Q: What surface does this antibody Fv cover on its target, a DUF4325 domain-containing protein from Gammaproteobacteria?

Target: MINFEKLGGRVYVGRPDGVLARKYFKIDEYEQEKNFPVEIFFPDNARTLTSSFFLGMFGNSVRTAGSKEGFLTRFKFTANSQIMAEVDAGISEALSARK

Starting design: VH: QVQLVQSGAEVKKPGASVKVSCKGSGYTDGLAYIHWVRQAPGQRLEWIGEINTEDGETKYNQKFKGRVTLTVDISASTAYMELSSLRSEDTAVYYCARAPSIPPFRGVFNIWGQGTLVTVSS VL: DVVMTQSPLSLPVTPGEPASISCRSSQSLVDSYGNIQLNWYLQKPGQSPQLLIYGASDRYSGVPDRFSGSGSGTDFTLKISRVEAEDVGVYYCMQGLQLPHTFGQGTKVEIK

Co-folded model of the target and the binder:
Amino acid sequence: MINFEKLGGRVYVGRPDGVLARKYFKIDEYEQEKNFPVEIFFPDNARTLTSSFFLGMFGNSVRTAGSKEGFLTRFKFTANSQIMAEVDAGISEALSARK
Amino acid sequence: QVQLVQSGAEVKKPGASVKVSCKGSGYTDGLAYIHWVRQAPGQRLEWIGEINTEDGETKYNQKFKGRVTLTVDISASTAYMELSSLRSEDTAVYYCARAPSIPPFRGVFNIWGQGTLVTVSS
Amino acid sequence: DVVMTQSPLSLPVTPGEPASISCRSSQSLVDSYGNIQLNWYLQKPGQSPQLLIYGASDRYSGVPDRFSGSGSGTDFTLKISRVEAEDVGVYYCMQGLQLPHTFGQGTKVEIK
């Protein structure tokens, strides 16, 4: 289980920061061990999750899954409607980018 | 990719002020936290202060409180440091550095500007 | 203020040899999340500092694996397994736990 309350804050921006969060939560280990689904929780007051941050944290996982459905089978998000919309946008951006 | 680009070198007289800019490029969504650090010739790095670019909240090294002002122009993706009542001891290279806005990493300066030499001489 | 103390302050090395830099803090650098707020930076000649290690032991993106960090509490070490010519410069440890953030004196690594 990955809980963004452990990170704190309400604003999640920047690709380098997403890469740090990926390493902090050890997402590569979940991928290697195929330990799915991974539950992802955002605090209710989370305000922003930009595509840059999302790509840094999850971009490789989206591309490895190959589709939005495949990715969301592996990663289950619980968040307010604003953050969920930003997750959807980030997934779309990861799938449209080559490599 | 992501870069911080600072304004050019400055030469000032004692008692004057200097304002150094730090512009983020390659970012589409903000600067997060901007820290300011200086390095006098042959000396260690010294932290001056930080600004939260989301809300403009600042924290200062007490050594500089009263002489330093940090600001940000979000629309220009540019942070500024103004240092007043300059002395010869303020001669240094001034750096801006970005840290993530997420609390565990706020002390991790992962992107640095190229530095701005400020020379204070009579 | 948290005092950061590095040793040695000057470290001449022959290319291909290992190097080891010590950093000691005047108090624990463990934050409320259990993370160690100790970072290492390299300032190459004429350049701005660059992040090498964060969290005492985590390599930043793009940093070669010949760099490694270790330590706990108040005693920290940066190791370079095989020094290369491009590794010359001044290495600084920094605590990110308390304001003001503070740096060690620096360790100048140079060839020969």
């Amino acid at each position: 289980m990955i809980n963004f309350e452990k990170l704190g804050g309400r604003v999640y921006v920047g690709r380098p920061d997403g890469v740090l969060a990926r390493k902090y939560f050890k997402i590569d280990e979940y991928e290697q061990e195929k330990n799915f689904p991974v539950e992802i929780f955002f605090p209710d007051n989370a305000r922003t999750l930009t595509s840059s941050f999302f790509l840094g944290m999850f971009g490789n996982s989206v591309r490895t899954a190959g589709s939005k459905e495949g990715f969301l089978t592996r990663f289950k998000f619980t968040a307010n409607s604003q953050i969920m919309a930003e997750v959807d946008a980030g997934i779309s951006e990861a799938l449209s980018a080559r490599k | 990719q992501v870069q911080l680009v600072q304004s050019g070198a400055e030469v000032k007289k004692p008692g004057a002020s200097v304002k150094v800019s730090c512009k983020g490029s390659g970012y589409t969504d903000g600067l997060a936290y901007i820290h300011w650090v200086r390095q006098a010739p042959g000396q260690r790095l010294e932290w001056i202060g930080e600004i939260n670019t989301e809300d403009g909240e600042t924290k200062y090294n007490q050594k500089f409180k009263g002489r330093v002002t940090l600001t940000v122009d979000i629309s220009a993706s540019t942070a500024y440091m103004e240092l007043s009542s300059l002395r010869s001891e303020d001669t240094a290279v001034y750096y801006c550095a970005r840290a993530p806005s997420i609390p565990p990493f706020r002390g991790v300066f992962n992107i640095w500007g190229q530095g701005t030499l400020v020379t204070v001489s009579s | 203020d948290v005092v950061m103390t590095q040793s040695p302050l000057s470290l001449p090395v022959t290319p291909g040899e290992p190097a080891s830099i010590s950093c000691r803090s005047s108090q624990s650098l463990v934050d409320s999340y259990g993370n160690i707020q100790l970072n290492w930076y390299l300032q190459k000649p004429g350049q701005s500092p660059q992040l090498l290690i964060y969290g005492a032991s985590d390599r930043y993106s793009g940093v070669p694996d010949r760099f490694s960090g270790s330590g706990s509490g108040t005693d920290f070490t940066l190791k370079i397994s095989r020094v290369e010519a491009e590794d010359v410069g001044v290495y600084y440890c920094m605590q990110g736990l308390q304001l003001p953030h503070t740096f060690g004196q620096g360790t100048k690594v140079e060839i020969k």

A: It covers a patch of helices and loops that mixes hydrophobic and charged side chains. The structures and binding outcomes here are all predictions, with no measurements behind them. Numbering is sequential along each chain. HC and LC mark the binder's heavy and light chains, and residues without either label are the target's.

Q: Rate LC D58N as positive, negative or null for affinity.

A: Null, as predicted. LC Asp58 in CDR-L2 rests against target Lys23, which asparagine only grazes, so the charge seems dispensable. The start remains the working design.

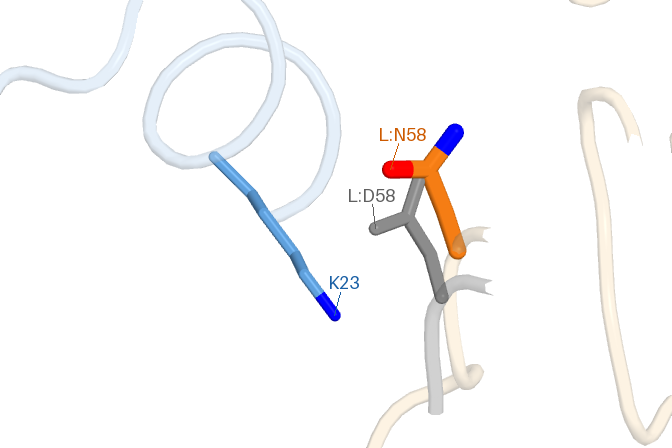
LC D58N beside target Lys23, with the old side chain gray, the new one orange and target residues blue. Dashes in these pictures mark polar contacts in a single prediction; the text follows the consensus of the predictions, so the two can differ.

Q: How does HC P100Q change affinity?

A: It is predicted to lower it. HC Pro100 in CDR-H3 lies against target Asp17. The variant cannot be placed reliably, but proline's rigid ring may shape the loop in a way flexible glutamine cannot.

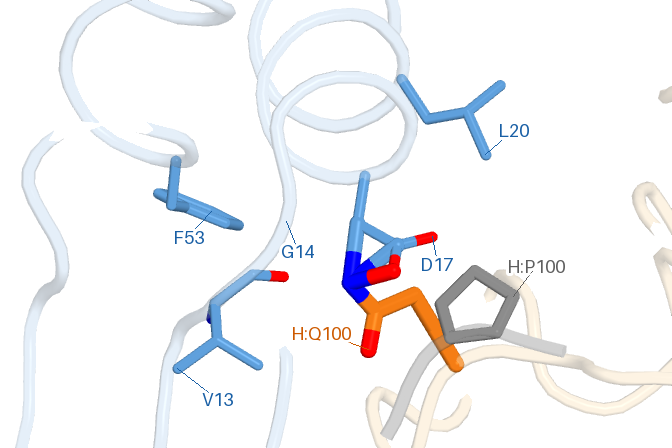
HC P100Q among target Val13, Gly14, Asp17, Leu20 and Phe53.

Q: Does HC R98M enhance binding?

A: No, it reduces predicted binding. HC Arg98, at the base of CDR-H3, forms a salt bridge with target Asp17. Uncharged methionine cannot do that, a plausible cause, though the variant's binding geometry is uncertain.

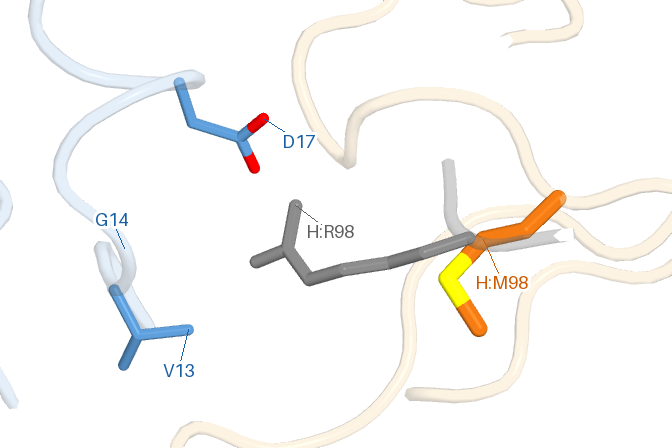
HC R98M near target Val13, Gly14 and Asp17.

Q: Can you tell me whether HC I111L damages the interface?

A: No, binding is expected to hold. HC Ile111 in CDR-H3 only brushes target Pro16, and leucine makes no lasting contact, so little seems at stake. Isoleucine stays.

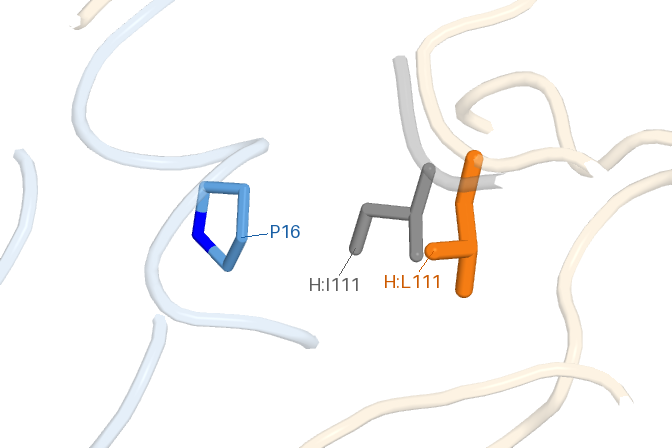
HC I111L beside target Pro16.

Q: Does HC T28S weaken or strengthen the association?

A: Neither, as modelled. HC Thr28 in CDR-H1 skims target Ser52, and serine, a methyl group smaller, gives up that marginal contact. The working design is unchanged.

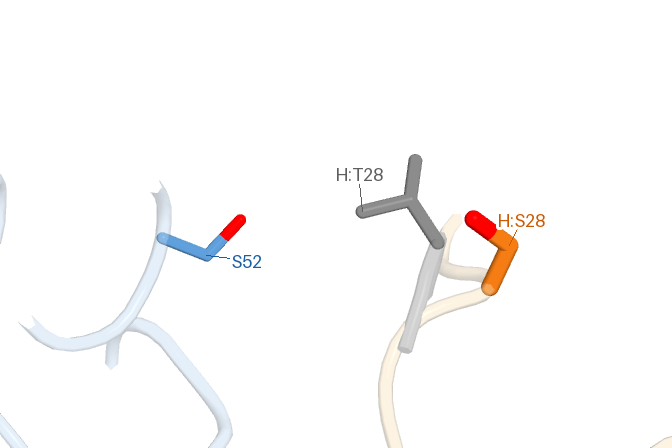
HC T28S beside target Ser52.

Q: Suppose someone swaps in HC Y27R, R98P and S101T. Is that an upgrade?

A: No, a predicted downgrade. HC Tyr27 in CDR-H1 grazes target Gly14 and Pro16, HC Arg98 pairs with Asp17, and HC Ser101 in CDR-H3 hydrogen-bonds to the Val11 backbone. The variant has no dependable pose. Losing the salt bridge would fit HC R98M, but no single mutation can be blamed.

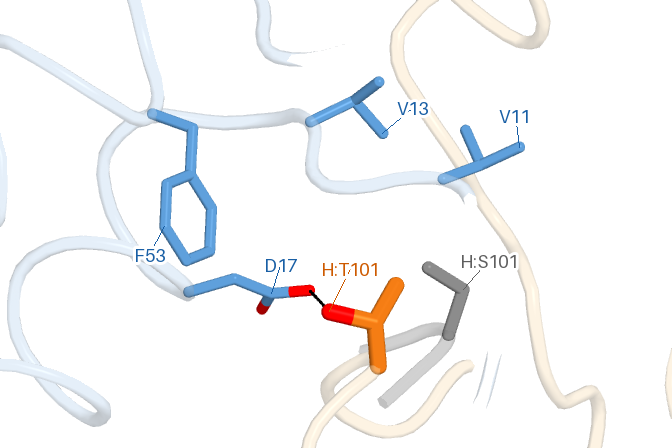
HC S101T among target Val11, Val13, Asp17 and Phe53.

Q: Is HC N110I positive, negative or null for affinity?

A: Positive, by prediction. HC Asn110 in CDR-H3 hardly reaches target Pro16, Asp17 and Leu20, whereas isoleucine settles against Leu20. Matching that leucine with another hydrophobic side chain probably explains the gain, even though LC Tyr33 loses its contact with Lys6. The mutation joins the working design.

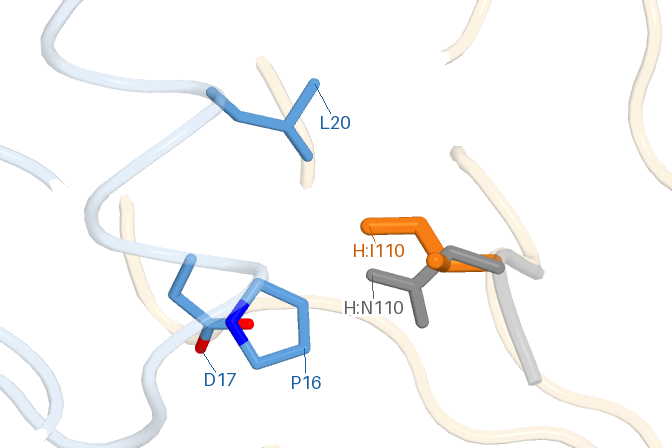
HC N110I near target Pro16, Asp17 and Leu20.

Q: How does LC Y33L change affinity?

A: It raises computed affinity. LC Tyr33 in CDR-L1 now leans on target Leu7, while the smaller leucine only brushes Lys6, Leu7 and Tyr24. These contacts do not explain the improvement. The mutation is carried forward.

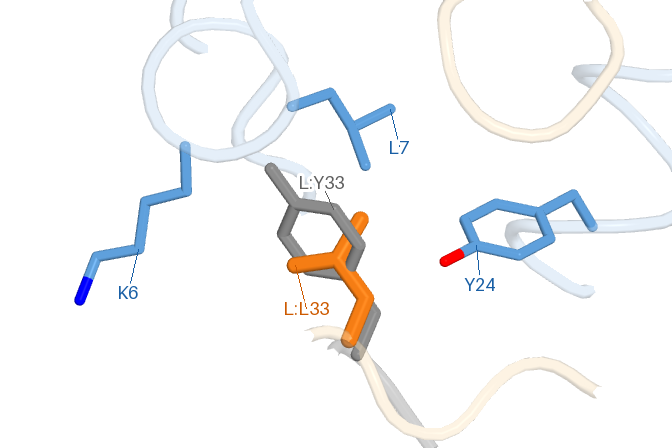
LC Y33L near target Lys6, Leu7 and Tyr24.

Q: Does HC P103R enhance binding?

A: No, predicted binding is about the same. HC Pro103 in CDR-H3 sits against target Leu7 and Gly8. Arginine instead makes a backbone-to-backbone hydrogen bond with Leu7, which HC Ile102 now also touches. Unlike proline, arginine has a backbone NH to donate, but the bond may only offset the lost packing. The variant is not kept.

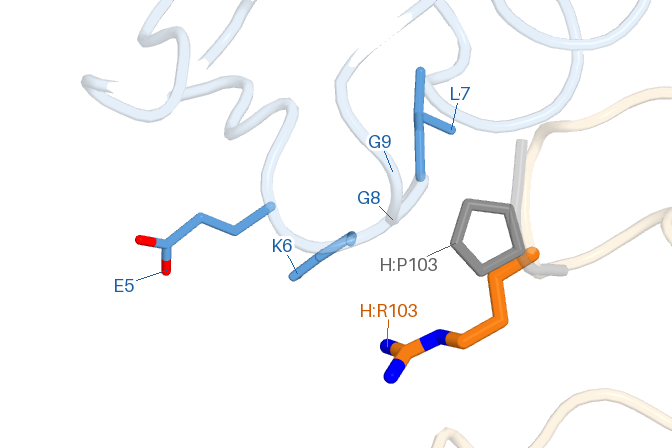
HC P103R along target Glu5 through Gly9.

Q: Does pairing HC P103R with LC N35D damage the interface?

A: No, binding is expected to benefit. HC Arg103 keeps proline's packing on target Leu7 and Gly8 and hydrogen-bonds to the backbones of Glu5 and Leu7. In CDR-L1, LC Asp35 touches and hydrogen-bonds to Tyr24, just as asparagine does. HC Ile102 gains contact with Leu7, while LC Asp58 leaves Lys23.

Since arginine alone is neutral, the aspartate appears to matter, perhaps as a stronger hydrogen-bond acceptor or by balancing arginine's charge. Whether it helps alone is unknown. Both enter the working design.

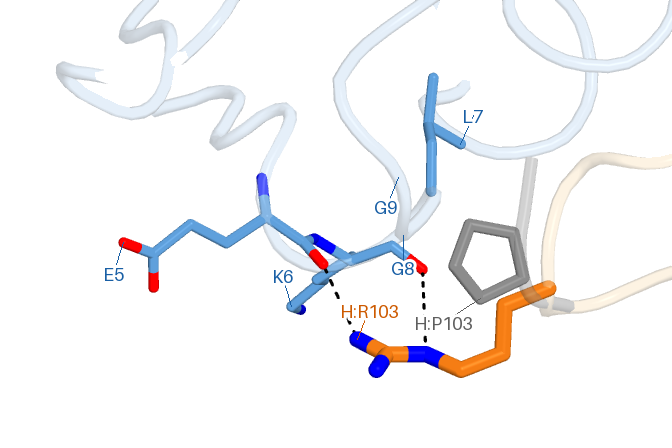
HC P103R in the paired variant, along target Glu5 through Gly9.

Q: Does HC F105Y weaken or strengthen the association?

A: It weakens the modelled association. Either ring at this CDR-H3 position lies against target Leu20 and Tyr24, and HC Ile102 even gains contact with Leu20. The added hydroxyl may be too polar or bulky for this spot.

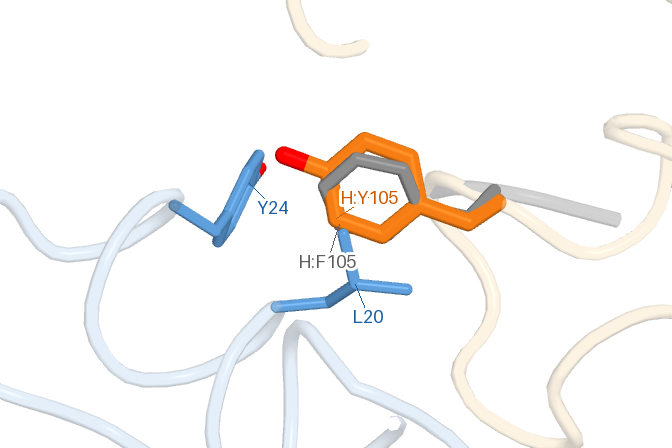
HC F105Y beside target Leu20 and Tyr24.

Q: Would swapping in HC P104D be an upgrade?

A: No, a downgrade in predicted binding. HC Pro104 in CDR-H3 touches target Leu7 and Tyr24. Aspartate keeps Leu7 and adds a backbone hydrogen bond to it, but loses Tyr24, and HC Arg103 loses its bonds to Glu5 and Leu7. Removing proline may rearrange the loop, at a cost that new contacts from HC Ile102 to Tyr12 and HC Ile110 to Pro16 do not repay.

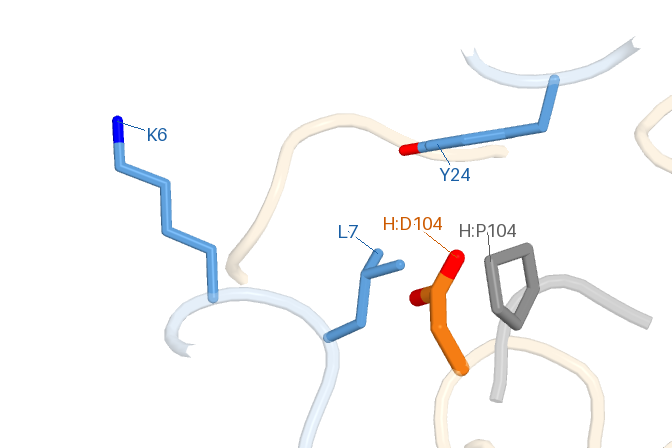
HC P104D near target Lys6, Leu7 and Tyr24.

Q: Rate HC I102W as positive, negative or null.

A: Null for computed affinity. HC Ile102 in CDR-H3 meets target Leu7, Asp17 and Ala21, while tryptophan reaches Phe4, Leu7, Tyr12, Ala21 and Phe53. HC Arg98, HC Ser101 and HC Arg106 gain hydrogen bonds to the target backbone, but HC Arg103 loses Glu5 and Gly8, and HC Pro104 loses Leu7. The large ring seems to trade some contacts for others, and it is not kept.

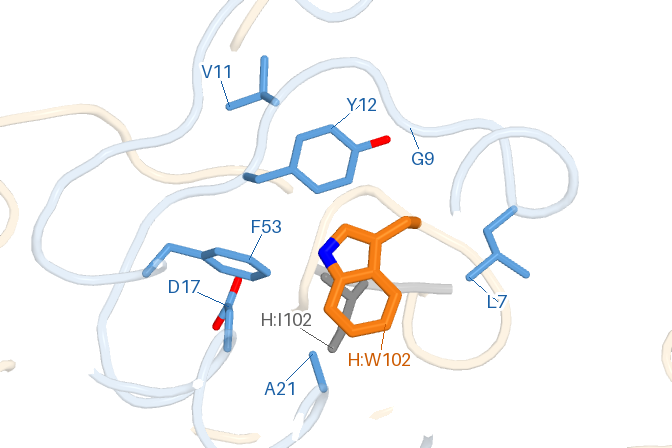
HC I102W among target residues including Leu7, Tyr12, Asp17, Ala21 and Phe53.

Q: How do HC I102L, HC F105L and LC L33Y together change affinity?

A: They are predicted to raise it. HC Leu102 keeps target Leu7 and Asp17 but not Ala21, HC Leu105 keeps Leu20 but not Tyr24, and the restored LC Tyr33 rests on Lys6, which leucine only grazes. HC Arg103 exchanges its Glu5 and Gly8 contacts for a hydrogen bond to Tyr24. HC Leu31 also meets Val11, and LC Asp58 regains Lys23.

The smaller HC Leu105 may make room for arginine near Tyr24, but no mutation is isolated here. All three enter the working design.

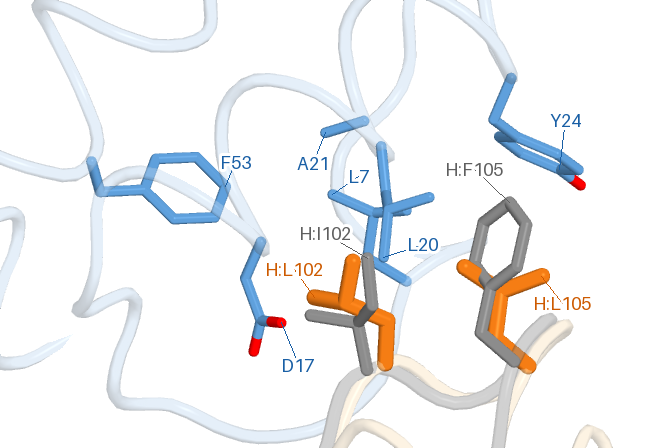
HC I102L and F105L among target Leu7, Asp17, Leu20, Ala21, Tyr24 and Phe53.

Q: Does HC D29K enhance binding?

A: No, modelled binding is essentially unaltered. HC Asp29 in CDR-H1 by now only skims target Val13 and Gly14, and lysine finds no stable partner, which may be why reversing the charge matters little. Aspartate stays.

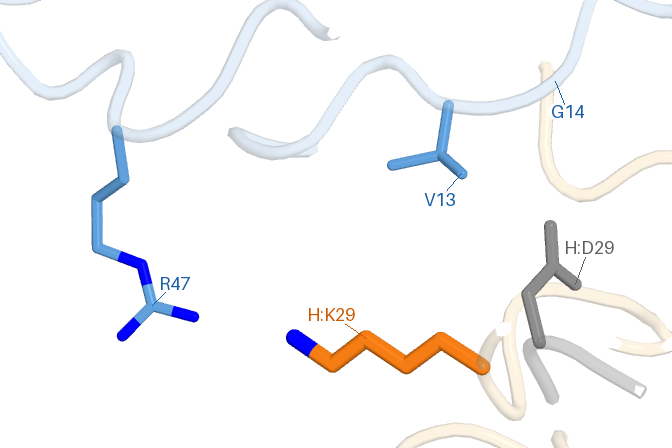
HC D29K near target Val13, Gly14 and Arg47.

Q: Can you tell me whether LC D35E damages the interface?

A: Yes, predicted binding suffers greatly. Glutamate touches and hydrogen-bonds to target Tyr24 as aspartate does, and HC Leu102 gains Ala21. However, HC Arg103 loses its bond to Tyr24, and LC Tyr33 leaves Lys6. With the charge unchanged, the extra methylene probably disturbs the fit around Tyr24.

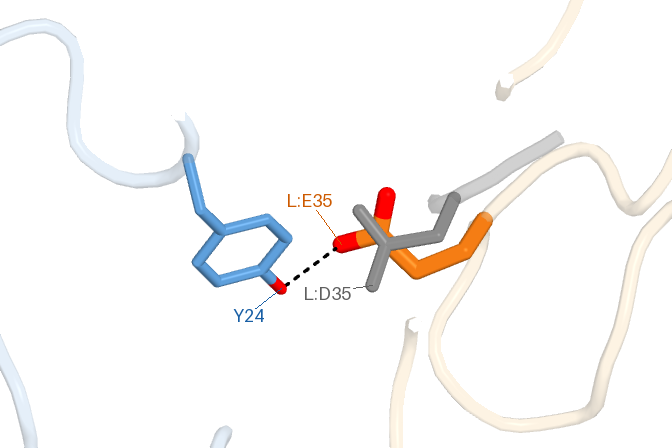
LC D35E beside target Tyr24.

Q: Which design comes out best overall?

A: The one carrying HC I102L, P103R, F105L and N110I with LC N35D, which is predicted to bind far better than the start.

Its sequence: VH: QVQLVQSGAEVKKPGASVKVSCKGSGYTDGLAYIHWVRQAPGQRLEWIGEINTEDGETKYNQKFKGRVTLTVDISASTAYMELSSLRSEDTAVYYCARAPSLRPLRGVFIIWGQGTLVTVSS VL: DVVMTQSPLSLPVTPGEPASISCRSSQSLVDSYGDIQLNWYLQKPGQSPQLLIYGASDRYSGVPDRFSGSGSGTDFTLKISRVEAEDVGVYYCMQGLQLPHTFGQGTKVEIK

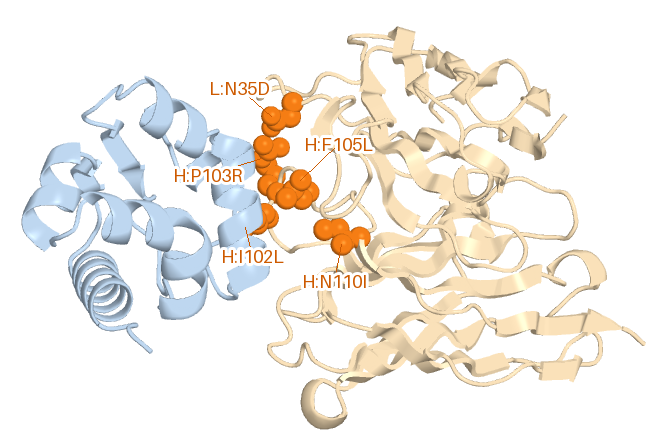
The final complex, with the target pale blue, the binder pale orange and side chains that differ from the start as orange spheres.

Q: What does this target want from a binder?

A: The predictions favor a largely hydrophobic CDR-H3, with HC Leu102 and HC Pro104 on target Leu7, and HC Pro100 and HC Leu105 on Leu20. They also prefer isoleucine to asparagine at HC 110, although its Leu20 contact is not evident in the final complex. For polar contacts, they favor HC Arg103 bonding to the Lys6 and Leu7 backbones and sharing Tyr24 with the short, acidic LC Asp35. Around these, HC Leu31 covers Val11 and Val13, LC Tyr33 meets Lys6, and LC Tyr54, LC Asp58 and LC Arg59 engage Lys23.

They disfavor glutamate at LC 35 most of all, along with tyrosine at HC 105, polar replacements for HC Pro100 or HC Pro104, and, at least in the starting design, loss of HC Arg98. Extra bulk at HC 102 brings no predicted gain.